User: The target is cystatin cpi-1 from Brugia malayi.

Target sequence: REIRLSRATYNEDDEEIQEVAEKAMEQVNDQTRYRNLYKLVRVISAQTQVVAGIKYYLTILAAPTTCRKGAVGMNPMKCTIDSSKPTKQFKIEVWSAPWQNTFKVTLT

Starting nanobody, numbered sequentially along the chain: QLQLVESGGGLVQAGGSLRLSCTASGSTEVMGWFRQGPGKEREFVAYISIRYDRTYYADSVKGRFTISRDNAKNTLYLQMNSLKSEDTAVYYCAAATSFFSSNSVWGKGTRVTVSS

Reply: All structures and effects on binding here are computed predictions, not measurements.

User: What does the first step, Ser102Tyr, do?

Reply: Binder Ser102 rests against target Asn101 and forms a backbone hydrogen bond with it. The mutant ranks about the same, so the starting design remains the incumbent, the best so far. Tyrosine keeps both contacts, perhaps because they depend little on the side chain.

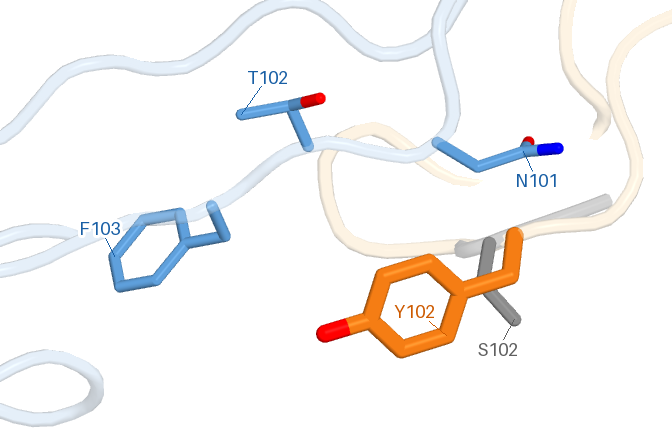
Ser102Tyr beside target Asn101, Thr102 and Phe103, with the old side chain gray, the new one orange and target residues blue. Each close-up shows one of several predicted models, with close polar atoms joined by dashes; the text counts only contacts that most of the models share.

User: And Phe99Met + Ser102Tyr?

Reply: Binder Phe99 only grazes the target around Glu16 and Val20, while Ser102 meets target Asn101. The ranking hardly moves, and neither mutation is kept. Methionine lies against target Glu16 and tyrosine reaches target Phe103, but binder Val30 loses target Trp99, possibly offsetting those gains.

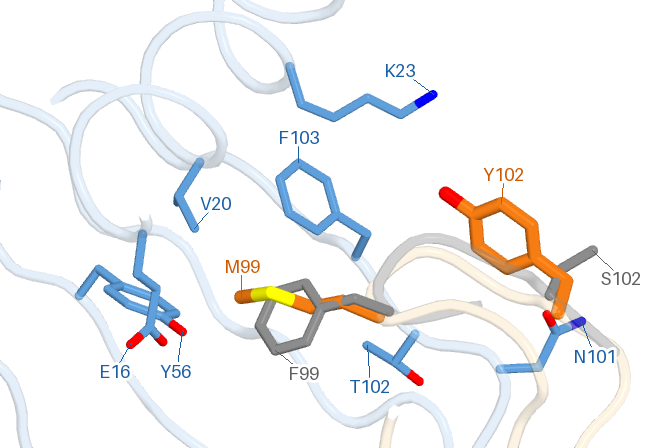
Phe99Met + Ser102Tyr with target Glu16, Val20, Asn101 and Phe103.

User: What about Tyr56Trp?

Reply: Binder Tyr56 hydrogen-bonds to target Glu16 and leans on target Val50 and Ile54. The modelled interaction is essentially unchanged, so tyrosine stays. Tryptophan retains the hydrophobic contacts and adds target Tyr10 and Thr48, which may compensate for losing the hydrogen bond.

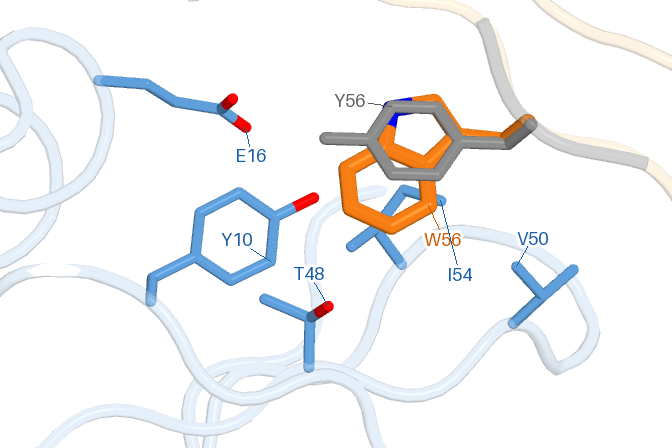
Tyr56Trp among target Tyr10, Glu16, Thr48, Val50 and Ile54.

User: And Tyr56Leu?

Reply: This replaces the same tyrosine between target Glu16, Val50 and Ile54. It ranks level with the incumbent and is not kept. Leucine gives up the hydrogen bond but still covers Val50 and Ile54, suggesting that this patch does not require an aromatic ring.

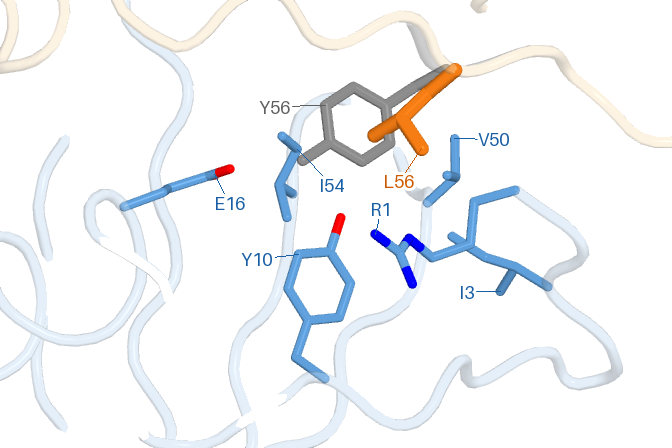
Tyr56Leu with target Tyr10, Glu16, Val50 and Ile54.

User: How does Tyr47Ser + Tyr52Asn fare?

Reply: Binder Tyr47 touches target Ile54 and Trp99. Binder Tyr52 lies along the target helix at Glu15, Glu16 and Glu19, hydrogen-bonding to Glu19. The pair ranks lower and is dropped. Serine retains only Trp99, and asparagine merely brushes Glu16. Lost packing is the likely cause, though this step cannot apportion it.

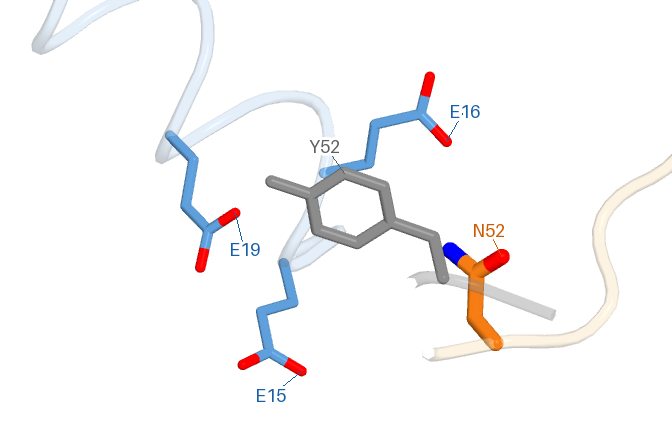
The Tyr52Asn mutation of the pair, beside target Glu15, Glu16 and Glu19.

User: What happens with Val30Asp + Ser104Tyr?

Reply: Binder Val30 touches the target loop at Pro98 and Trp99, while binder Ser104 contacts that tryptophan and hydrogen-bonds to its backbone. The modelled interaction gets weaker, so the incumbent stands. Tyrosine covers Pro98 and Trp99 without the hydrogen bond, and aspartate finds no lasting contact. A charge may suit this nonpolar surface poorly, but the pair alone cannot establish that.

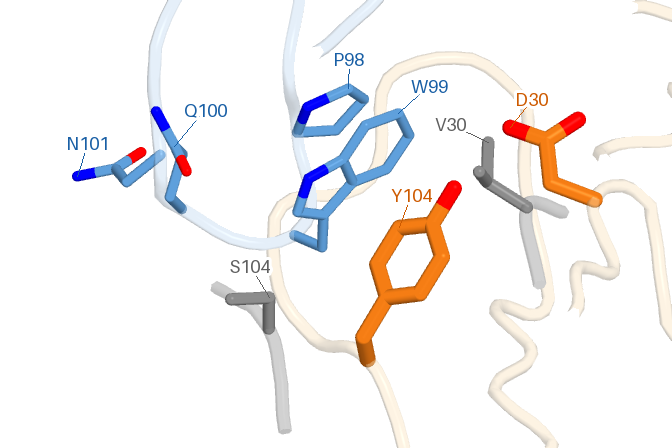
Val30Asp + Ser104Tyr around target Pro98, Trp99, Gln100 and Asn101.

User: And Val30Met + Tyr47Ile?

Reply: Binder Val30 meets target Pro98 and Trp99, and binder Tyr47 meets target Ile54 and Trp99. The change is computed to be neutral and is not adopted. Methionine keeps valine's partners, while isoleucine touches target Gly53 and Trp99. Other hydrophobic side chains appear tolerable here, at least together.

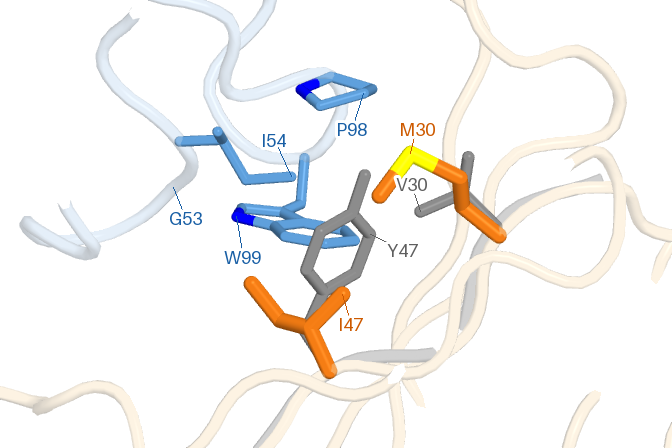
Val30Met + Tyr47Ile with target Gly53, Ile54, Pro98 and Trp99.

User: What does Arg51Asn do?

Reply: Binder Arg51 forms a salt bridge with target Glu19. The mutant ranks slightly lower, so arginine stays. The shorter, uncharged asparagine has no stable partner. New packing of binder Phe99 against target Glu16 and Val20 may soften the loss.

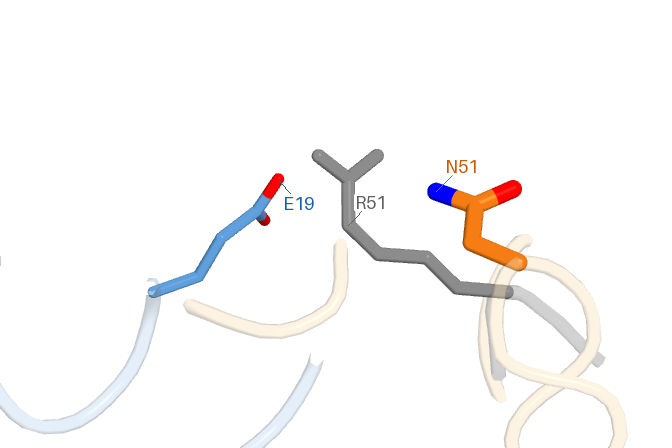
Arg51Asn beside target Glu19.

User: And Tyr52Asn by itself?

Reply: This removes the ring lying along target Glu15, Glu16 and Glu19. It is computed to be strongly unfavorable and is discarded. Asparagine offers only a hydrogen bond to Glu16, and binder Trp106 stops packing against target Trp99. The ring's broad coverage of the helix probably matters. The contacts do not clearly explain why the earlier pair with Tyr47Ser suffers less.

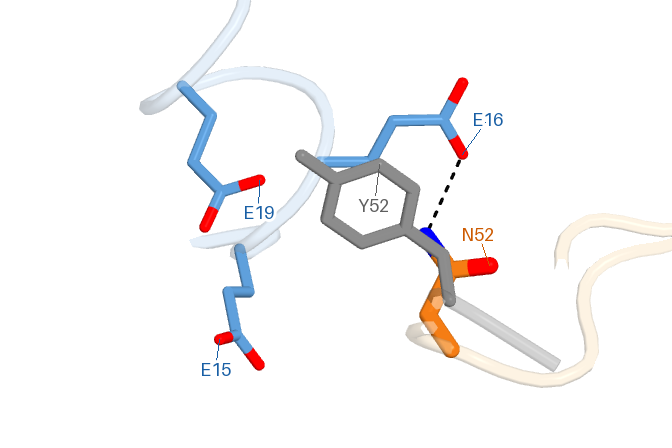
Tyr52Asn with target Glu15, Glu16 and Glu19.

User: What about Ser104Tyr by itself?

Reply: Binder Ser104 touches target Trp99 and hydrogen-bonds to its backbone. The modelled interaction gets slightly stronger, making this the new incumbent. Tyrosine spreads over target Pro98 and Trp99, and that packing seems just to outweigh the lost bond. This also points to Val30Asp as the liability in the earlier pair.

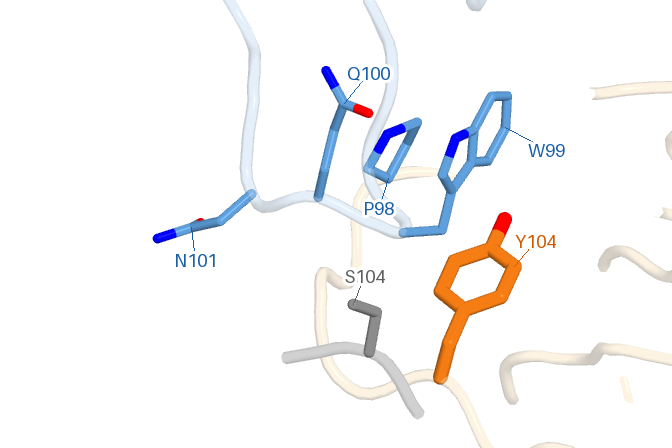
Ser104Tyr beside target Pro98, Trp99, Gln100 and Asn101.

User: On that design, what does Ser98Gly + Ser102Tyr do?

Reply: Binder Ser98 has no persistent target contact, while Ser102 touches and hydrogen-bonds to target Asn101. The pair ranks higher, and both mutations carry forward. Tyrosine rests on target Pro98 and Asn101, and glycine makes no stable contact. Either added packing or greater backbone freedom could be responsible.

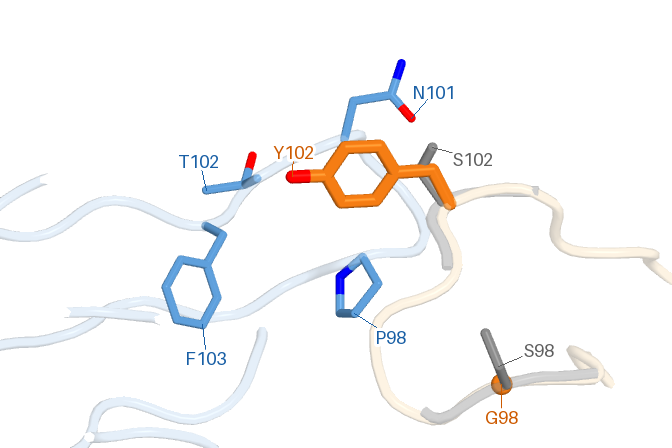
Ser98Gly + Ser102Tyr with target Pro98, Asn101, Thr102 and Phe103.

User: And the reversion Tyr102Ser?

Reply: Binder Tyr102 sits against target Pro98 and Asn101. Reverting it leaves the rank about the same, so the incumbent keeps tyrosine. Serine touches only Asn101, and some contacts elsewhere disappear without evident cost. Ser98Gly therefore probably supplies most of the previous gain, perhaps through the binder loop's shape, since direct contacts do not explain it.

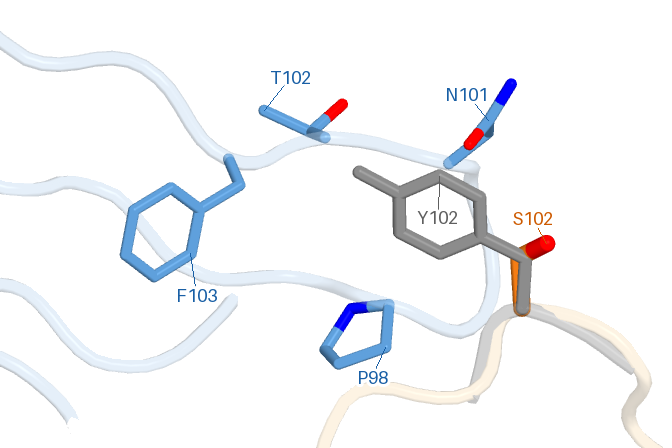
Tyr102Ser beside target Pro98, Asn101, Thr102 and Phe103.

User: How does Tyr56Arg fare?

Reply: In the incumbent, binder Tyr56 contacts target Glu16, Thr48, Val50 and Ile54, with a hydrogen bond to Glu16. The mutation is computed to be favorable and joins the incumbent. Arginine still lies against Val50 and Ile54, while forming a salt bridge with Glu16 and a hydrogen bond to target Tyr10. Tryptophan and leucine preserve that packing without benefit on the starting design, so the charged tip likely makes the difference.

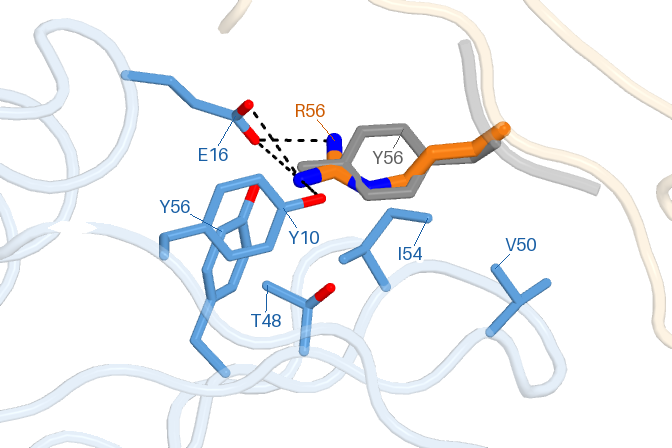
Tyr56Arg among target Tyr10, Glu16, Thr48, Val50 and Ile54.

User: What about Arg54Glu?

Reply: Binder Arg54 leans on target Tyr10 and forms salt bridges with target Asp14 and Glu16. The mutant ranks far lower, and arginine is retained. The prediction gives no reliable binding arrangement, so new contacts cannot be assigned. Glutamate probably replaces attraction to this acidic patch with repulsion.

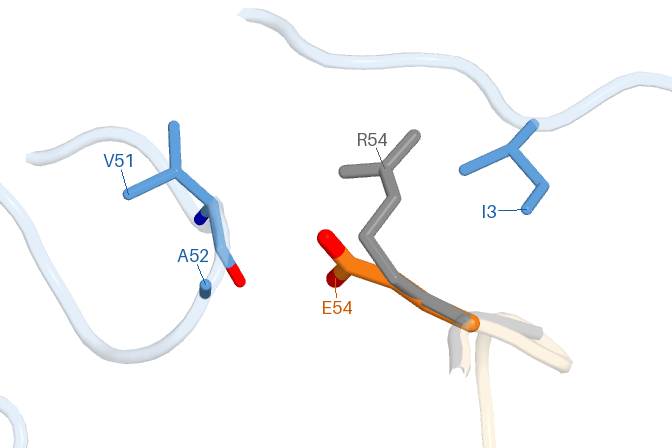
Arg54Glu, with the old binder overlaid on the new pose, and target Ile3, Val51 and Ala52.

User: And Tyr104Ile?

Reply: Binder Tyr104 covers target Pro98 and Trp99. The modelled interaction gets much weaker, so tyrosine stays. Isoleucine touches the same residues, but binder Tyr102 loses target Pro98 and binder Arg51 loses a salt bridge to target Glu15. Other contacts appear, leaving the size of the drop poorly explained. Since serine also does reasonably well here, isoleucine's branching near the backbone may fit badly.

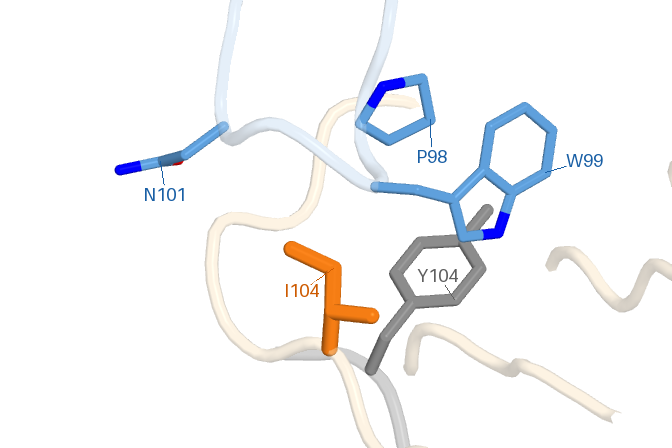
Tyr104Ile beside target Pro98, Trp99 and Asn101.

User: Which design is best overall?

Reply: The one carrying Tyr56Arg + Ser98Gly + Ser102Tyr + Ser104Tyr. It ranks far higher than the start, and its interface is predicted with confidence.

Final sequence: QLQLVESGGGLVQAGGSLRLSCTASGSTEVMGWFRQGPGKEREFVAYISIRYDRTRYADSVKGRFTISRDNAKNTLYLQMNSLKSEDTAVYYCAAATGFFSYNYVWGKGTRVTVSS

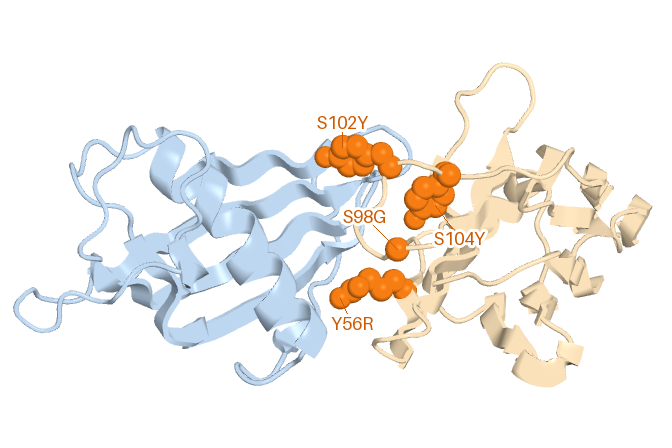
The whole final complex, with the target pale blue, the binder pale orange and side chains that differ from the start as orange spheres.

User: What does this target want from a binder?

Reply: The predictions favor arginines at binder positions 51, 54 and 56, facing the target's acidic Asp14, Glu15, Glu16 and Glu19, with position 56 also covering target Val50 and Ile54. They favor tyrosine at binder position 52 along the target helix, where binder Phe100 also packs, though no step tests it.

Around target Trp99, the modelled interface is aromatic, using binder Phe34, Phe44, Tyr47, Tyr104 and Trp106. Glycine seems helpful at binder position 98, while position 102 accepts serine or tyrosine.

In the binder, the predictions argue most strongly against glutamate at 54, asparagine at 52 and isoleucine at 104. Aspartate at 30 is probably unfavorable too, and asparagine at 51 slightly so.